Side-chain swaps in a minibinder against a DUF4279 domain-containing protein

The starting design was a 90-residue minibinder that rested its first helix across the strands and loops of its target, a DUF4279 domain-containing protein. None of these binders was made or assayed, and all structures and outcomes are computed predictions.

Target sequence: MAEQSSSAGEYRFFLDLFIVHPTLLPDEITKILGMEPDVTHCVGAPRTTPKGTPLSGTYANTRWRRSTEHVVEDPGFASELSRLIDALGPHKAFFSEIKANGGTASIIIQFMDGFLADELSSVMLARLVELDLSLGIECYAGLPQSRTAPPR

Starting design: MEEKKSGYIVMNKEGNIVKVKAYEYVGGKKTLIYEAYKPAKMPERQEEIGESVIDFLVSMGFPEKHVHLVENPKSEEEIDKIIEEIEKKQ

Near the beginning of the helix, binder Met42, Glu44 and Arg45 gathered around target Phe18, and Arg45 paired with target Glu138. Binder Glu47, Glu48 and Glu51 formed salt bridges within a basic patch made of target Arg47, Arg63 and Arg65. Binder Ile54, Asp55 and Glu64 met the target loop running from Thr49 to Leu55. From the binder's third strand, Tyr34 touched target Pro150, and Pro39 lay against target Glu138 and Tyr140.

1. With glutamate in place of Leu32, the mutant was expected to bind about as well as the start. Neither side chain at this third-strand position kept a lasting contact with the target, so the new charge had no evident partner. The swap was not kept.

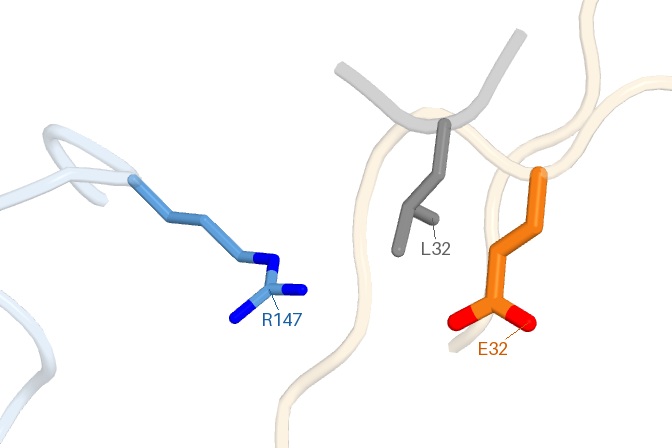
Glutamate (orange) in place of binder Leu32 (gray), with target Arg147 (blue). Each close-up shows one of several predicted models, with close polar atoms joined by dashes; some don't hold up in repeat predictions, and the text doesn't count them.

2. Methionine in place of Lys38 and glutamine in place of Ile54 together left expected binding about the same. Lys38, on the third strand, had only grazed target Tyr140 and Pro150, and methionine found no regular partner. On the helix, glutamine lay against target Thr49 as isoleucine had, suggesting that this contact could accommodate a polar side chain. Neither swap was carried forward.

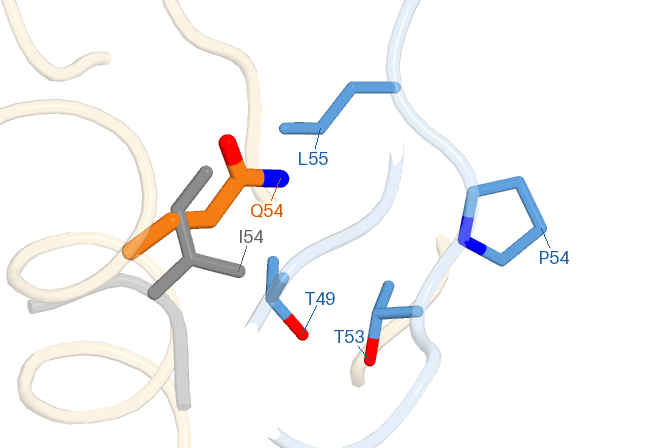
Glutamine in place of binder Ile54, with target Thr49, Thr53, Pro54 and Leu55.

3. Glutamate in place of Ala36 was expected to make neither a stronger nor a weaker binder. The third-strand alanine had brushed target Ser146, whereas glutamate formed a hydrogen bond to target Gln145. Such a bond may gain little when it merely replaces bonds to water. The start remained the best design so far.

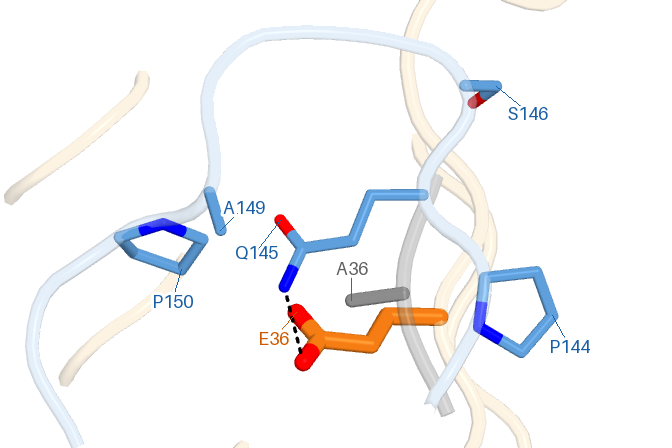
Glutamate in place of binder Ala36, with target Pro144, Gln145, Ser146, Ala149 and Pro150.

4. The mutant with tyrosine in place of Ser52 was expected to be a stronger binder. From the helix, the short serine had scarcely reached target Pro50, Pro151 and Arg152. Tyrosine packed against target Pro50 and hydrogen-bonded to target Arg65, while binder Glu51 gained a hydrogen bond to target Tyr59. Aromatic rings sit well against proline, and this one probably filled space that serine had left open. This mutant became the best design so far.

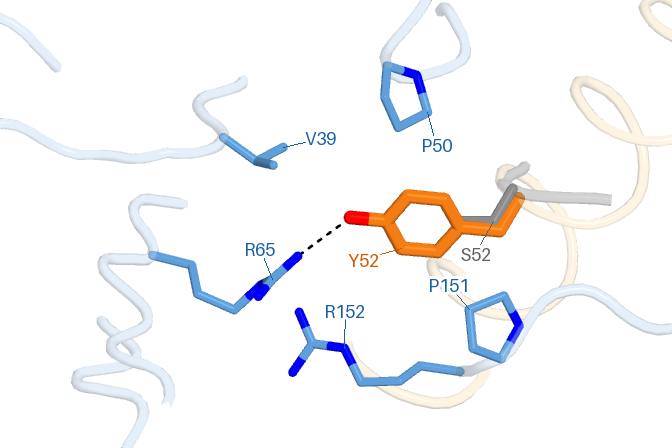
Tyrosine in place of binder Ser52, with target Val39, Pro50, Arg65, Pro151 and Arg152.

5. Arginine in place of Glu51, combined with tyrosine in place of Phe56, was expected to give a far weaker binder than the Tyr52 design. Glu51 had formed salt bridges with target Arg47 and Arg63 and a hydrogen bond with target Tyr59. Arginine lost these, although it hydrogen-bonded to target His41 and the backbone of target Thr48. Farther along the helix, Tyr56 gave up a faint contact with target Thr148 and Ala149. Reversing a charge beside the target's arginines seemed the likelier cause, but this mutant did not separate the swaps. Both were dropped.

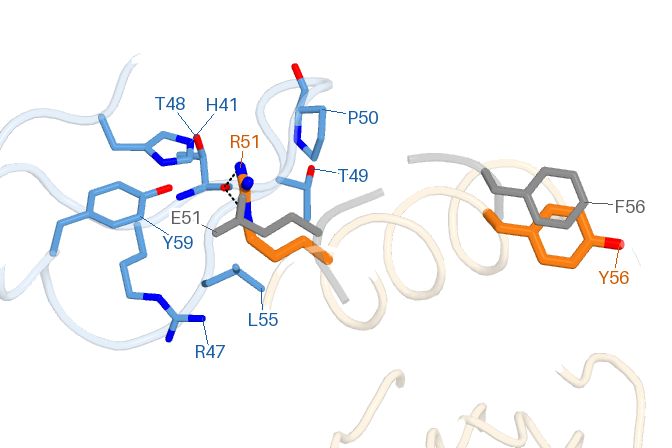
Arginine in place of binder Glu51 and tyrosine in place of Phe56, with target residues including His41, Arg47, Thr48 and Tyr59.

6. Expected binding was essentially unchanged by methionine in place of Phe56. The ring had only skimmed target Thr148 and Ala149, and methionine made no lasting contact, so there was apparently little to lose at this helix position. Phenylalanine stayed.

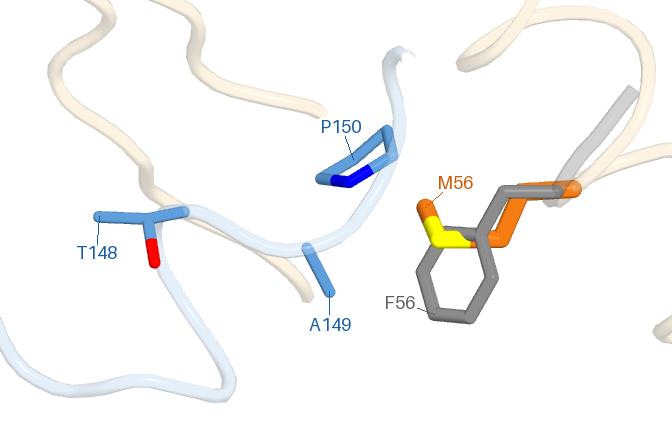
Methionine in place of binder Phe56, with target Thr148, Ala149 and Pro150.

7. A mutant carrying tyrosine in place of Ile33 and aspartate in place of Glu47 was expected to roughly match the best design so far. On the third strand, Ile33 had hardly met target Thr148, and tyrosine settled on no target residue. On the helix, aspartate preserved the salt bridge to target Arg63, which suggested that either length of acid could serve. Neither swap was retained.

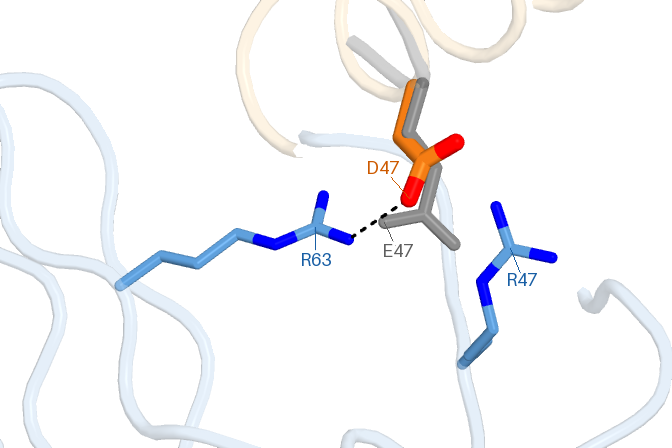
Aspartate in place of binder Glu47, with target Arg47 and Arg63.

8. With aspartate in place of Glu44 and serine in place of Val58, both on the helix, no clear change in binding was expected. Glu44 had lain against target Phe18, Val20 and Arg63. The shorter aspartate lost Phe18 but formed a salt bridge with Arg63, perhaps an even trade. Serine gave up only a glancing contact with target Thr53. The Tyr52 design continued unaltered.

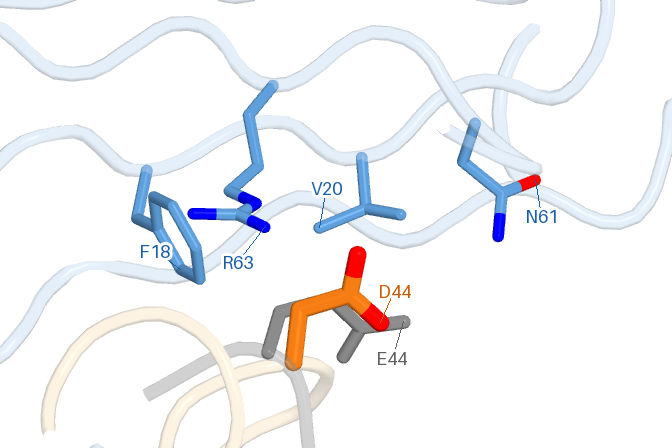
Aspartate in place of binder Glu44, with target Phe18, Val20, Asn61 and Arg63.

9. Methionine in place of Val53 and valine in place of Ile54 produced a mutant expected to be a far stronger binder. Val53 had no regular partner, but the longer methionine reached target Pro150. Val54 kept the contacts isoleucine had made with target Thr49, Thr53 and Leu55. Elsewhere, binder Glu51 gained a hydrogen bond to target His41, and binder Glu71 a salt bridge to target Arg47. Added nonpolar packing and a small resettling of the helix may both have helped, though neither swap was tried alone. Both joined Tyr52 in the new best design so far.

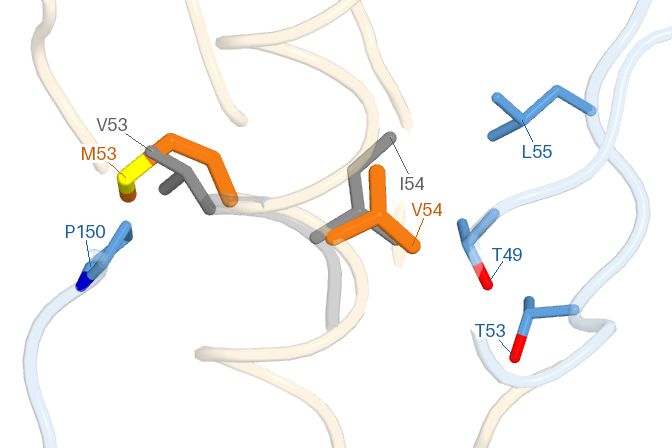
Methionine in place of binder Val53 and valine in place of Ile54, with target Thr49, Thr53, Leu55 and Pro150.

10. Histidine in place of Pro39 was expected to make that design a far weaker binder. The third-strand proline had packed against target Glu138 and Tyr140, which histidine only grazed. Neighbouring binder Lys38 also lost its hydrogen bond to the backbone of target Pro150. Proline's compact ring and restricted backbone may have held this stretch in a shape that fitted the target. Proline was kept.

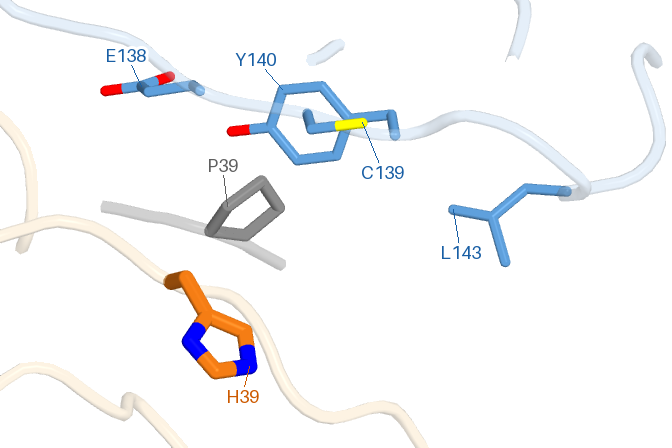
Histidine in place of binder Pro39, with target Glu138, Cys139, Tyr140 and Leu143.

11. With isoleucine in place of Arg45, a weaker binder was expected. This helix arginine had packed against target Phe18 and Ile108, formed a salt bridge with target Glu138 and hydrogen-bonded to target Tyr140. Isoleucine retained only the Phe18 contact. The swap removed a positive charge close to target Arg65, but that relief apparently did not repay the lost reach and polar bonds. It was set aside.

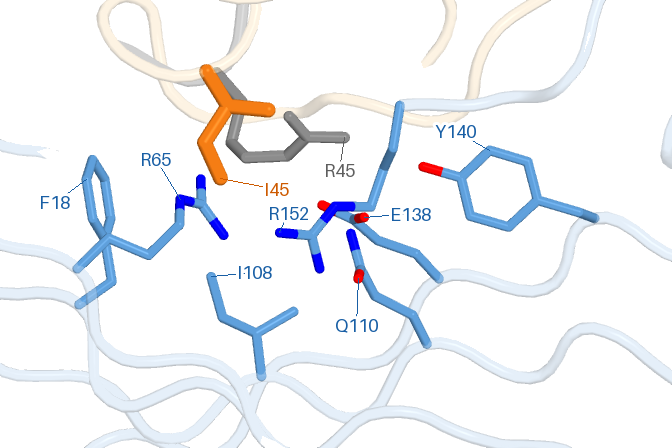
Isoleucine in place of binder Arg45, with target residues including Phe18, Arg65, Ile108, Glu138 and Tyr140.

12. The mutant bearing tyrosine in place of Glu64 was expected to be a weaker binder. From a binder loop, glutamate had touched and hydrogen-bonded to target Thr53, whereas tyrosine held no contact. The carboxylate probably helped secure the target loop in a way the bulky ring could not. Glutamate remained.

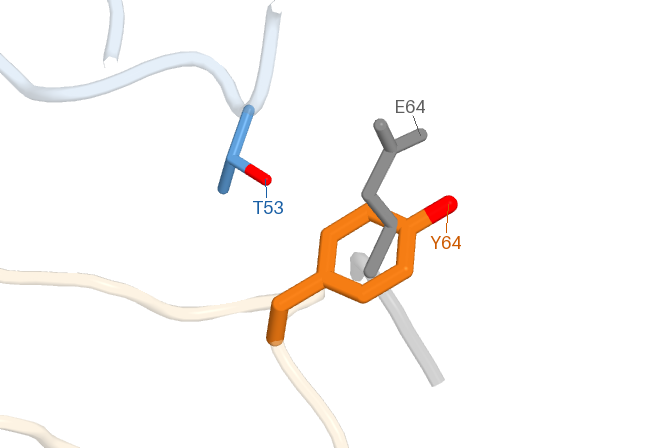
Tyrosine in place of binder Glu64, with target Thr53.

13. Histidine in place of Glu44, along with glutamate in place of Asp55, was expected to yield a weaker binder. Early in the helix, histidine stayed against target Phe18 and Val20 but lost target Arg63, a more natural partner for an acid. Farther along, Glu55 kept aspartate's hydrogen bond to target Thr49 but lost the one to the backbone of target Lys51, perhaps because it was too long. Either loss could have mattered, and neither swap was kept.

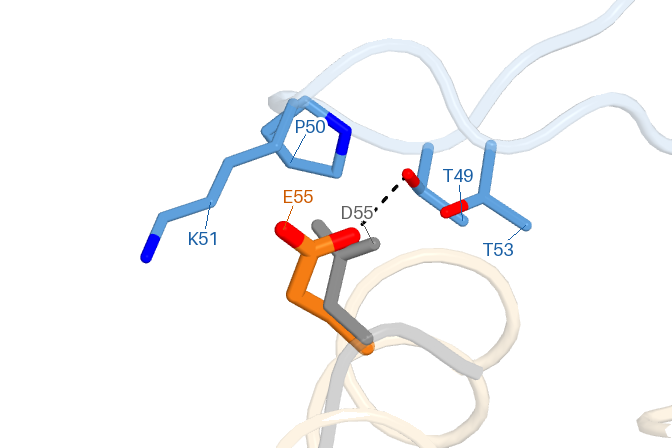
Glutamate in place of binder Asp55, with target Thr49, Pro50, Lys51 and Thr53.

14. For tyrosine in place of Asp55, the expectation was a weaker binder. The ring rested on target Pro50 and Lys51, but aspartate's hydrogen bonds to target Thr49 and the Lys51 backbone disappeared. This part of the target loop seemed to favor a small hydrogen-bond acceptor over a broad packing surface. Aspartate was retained.

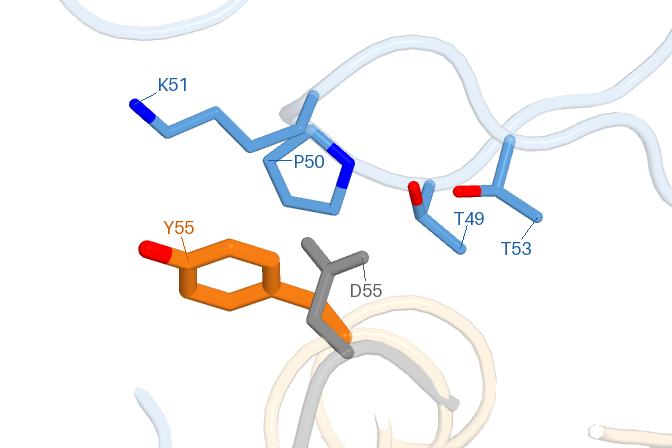
Tyrosine in place of binder Asp55, with target Thr49, Pro50, Lys51 and Thr53.

15. With tyrosine in place of Arg45 and histidine in place of Glu51, the mutant was expected to be a far weaker binder. Tyr45 packed against target Phe18, Arg65 and Ile108 and hydrogen-bonded to target Asp16, but lacked arginine's salt bridge to target Glu138. His51 hydrogen-bonded to target Arg47, where glutamate had formed salt bridges to both Arg47 and Arg63. The loss of charge pairing along the helix probably outweighed the new contacts, although each swap's share was unknown. Both were discarded.

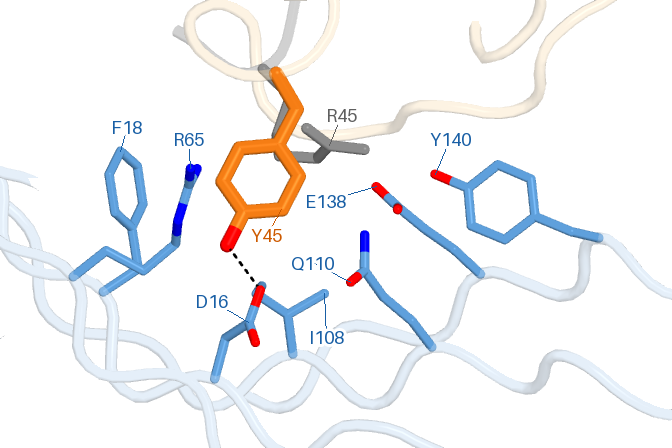
Tyrosine in place of binder Arg45, with target residues including Asp16, Phe18, Arg65, Ile108 and Glu138.

The best design overall was mutant 9, with tyrosine in place of Ser52, methionine in place of Val53 and valine in place of Ile54. It was expected to be a far stronger binder than the start, and its interface was modelled with confidence.

Final design: MEEKKSGYIVMNKEGNIVKVKAYEYVGGKKTLIYEAYKPAKMPERQEEIGEYMVDFLVSMGFPEKHVHLVENPKSEEEIDKIIEEIEKKQ

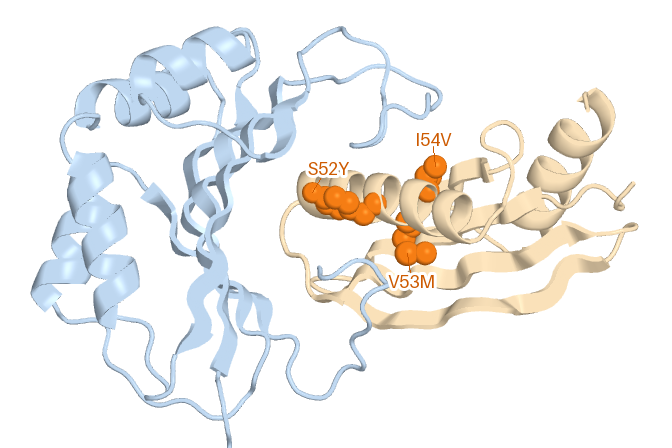
The whole final complex, with the target pale blue, the binder pale orange and the side chains that differ from the start as orange spheres.

Against this target, the predictions favored a helix whose charges complemented the surface beneath it. Binder position 51 was best served by glutamate facing target Arg47 and Arg63, and position 45 by arginine, which could lie across target Phe18 and Ile108 and still reach target Glu138. The target loop around Thr49 and Thr53 appeared to suit hydrogen-bond acceptors, supplied by binder Asp55 and Glu64. Around these polar contacts, the models favored close packing: proline at binder position 39 against target Glu138 and Tyr140, tyrosine at 52 against target Pro50, and methionine at 53 with valine at 54, supported only as a pair, against target Pro150 and the Thr49 loop respectively.

The swaps tried at peripheral binder positions 32, 33, 36, 38 and 58 made little predicted difference, as did methionine at 56 and shorter acids at 44 and 47. The predictions argued against giving up the salt bridges at 45 and 51, putting histidine at 39, or trading the hydrogen-bonding acids at 55 and 64 for tyrosine.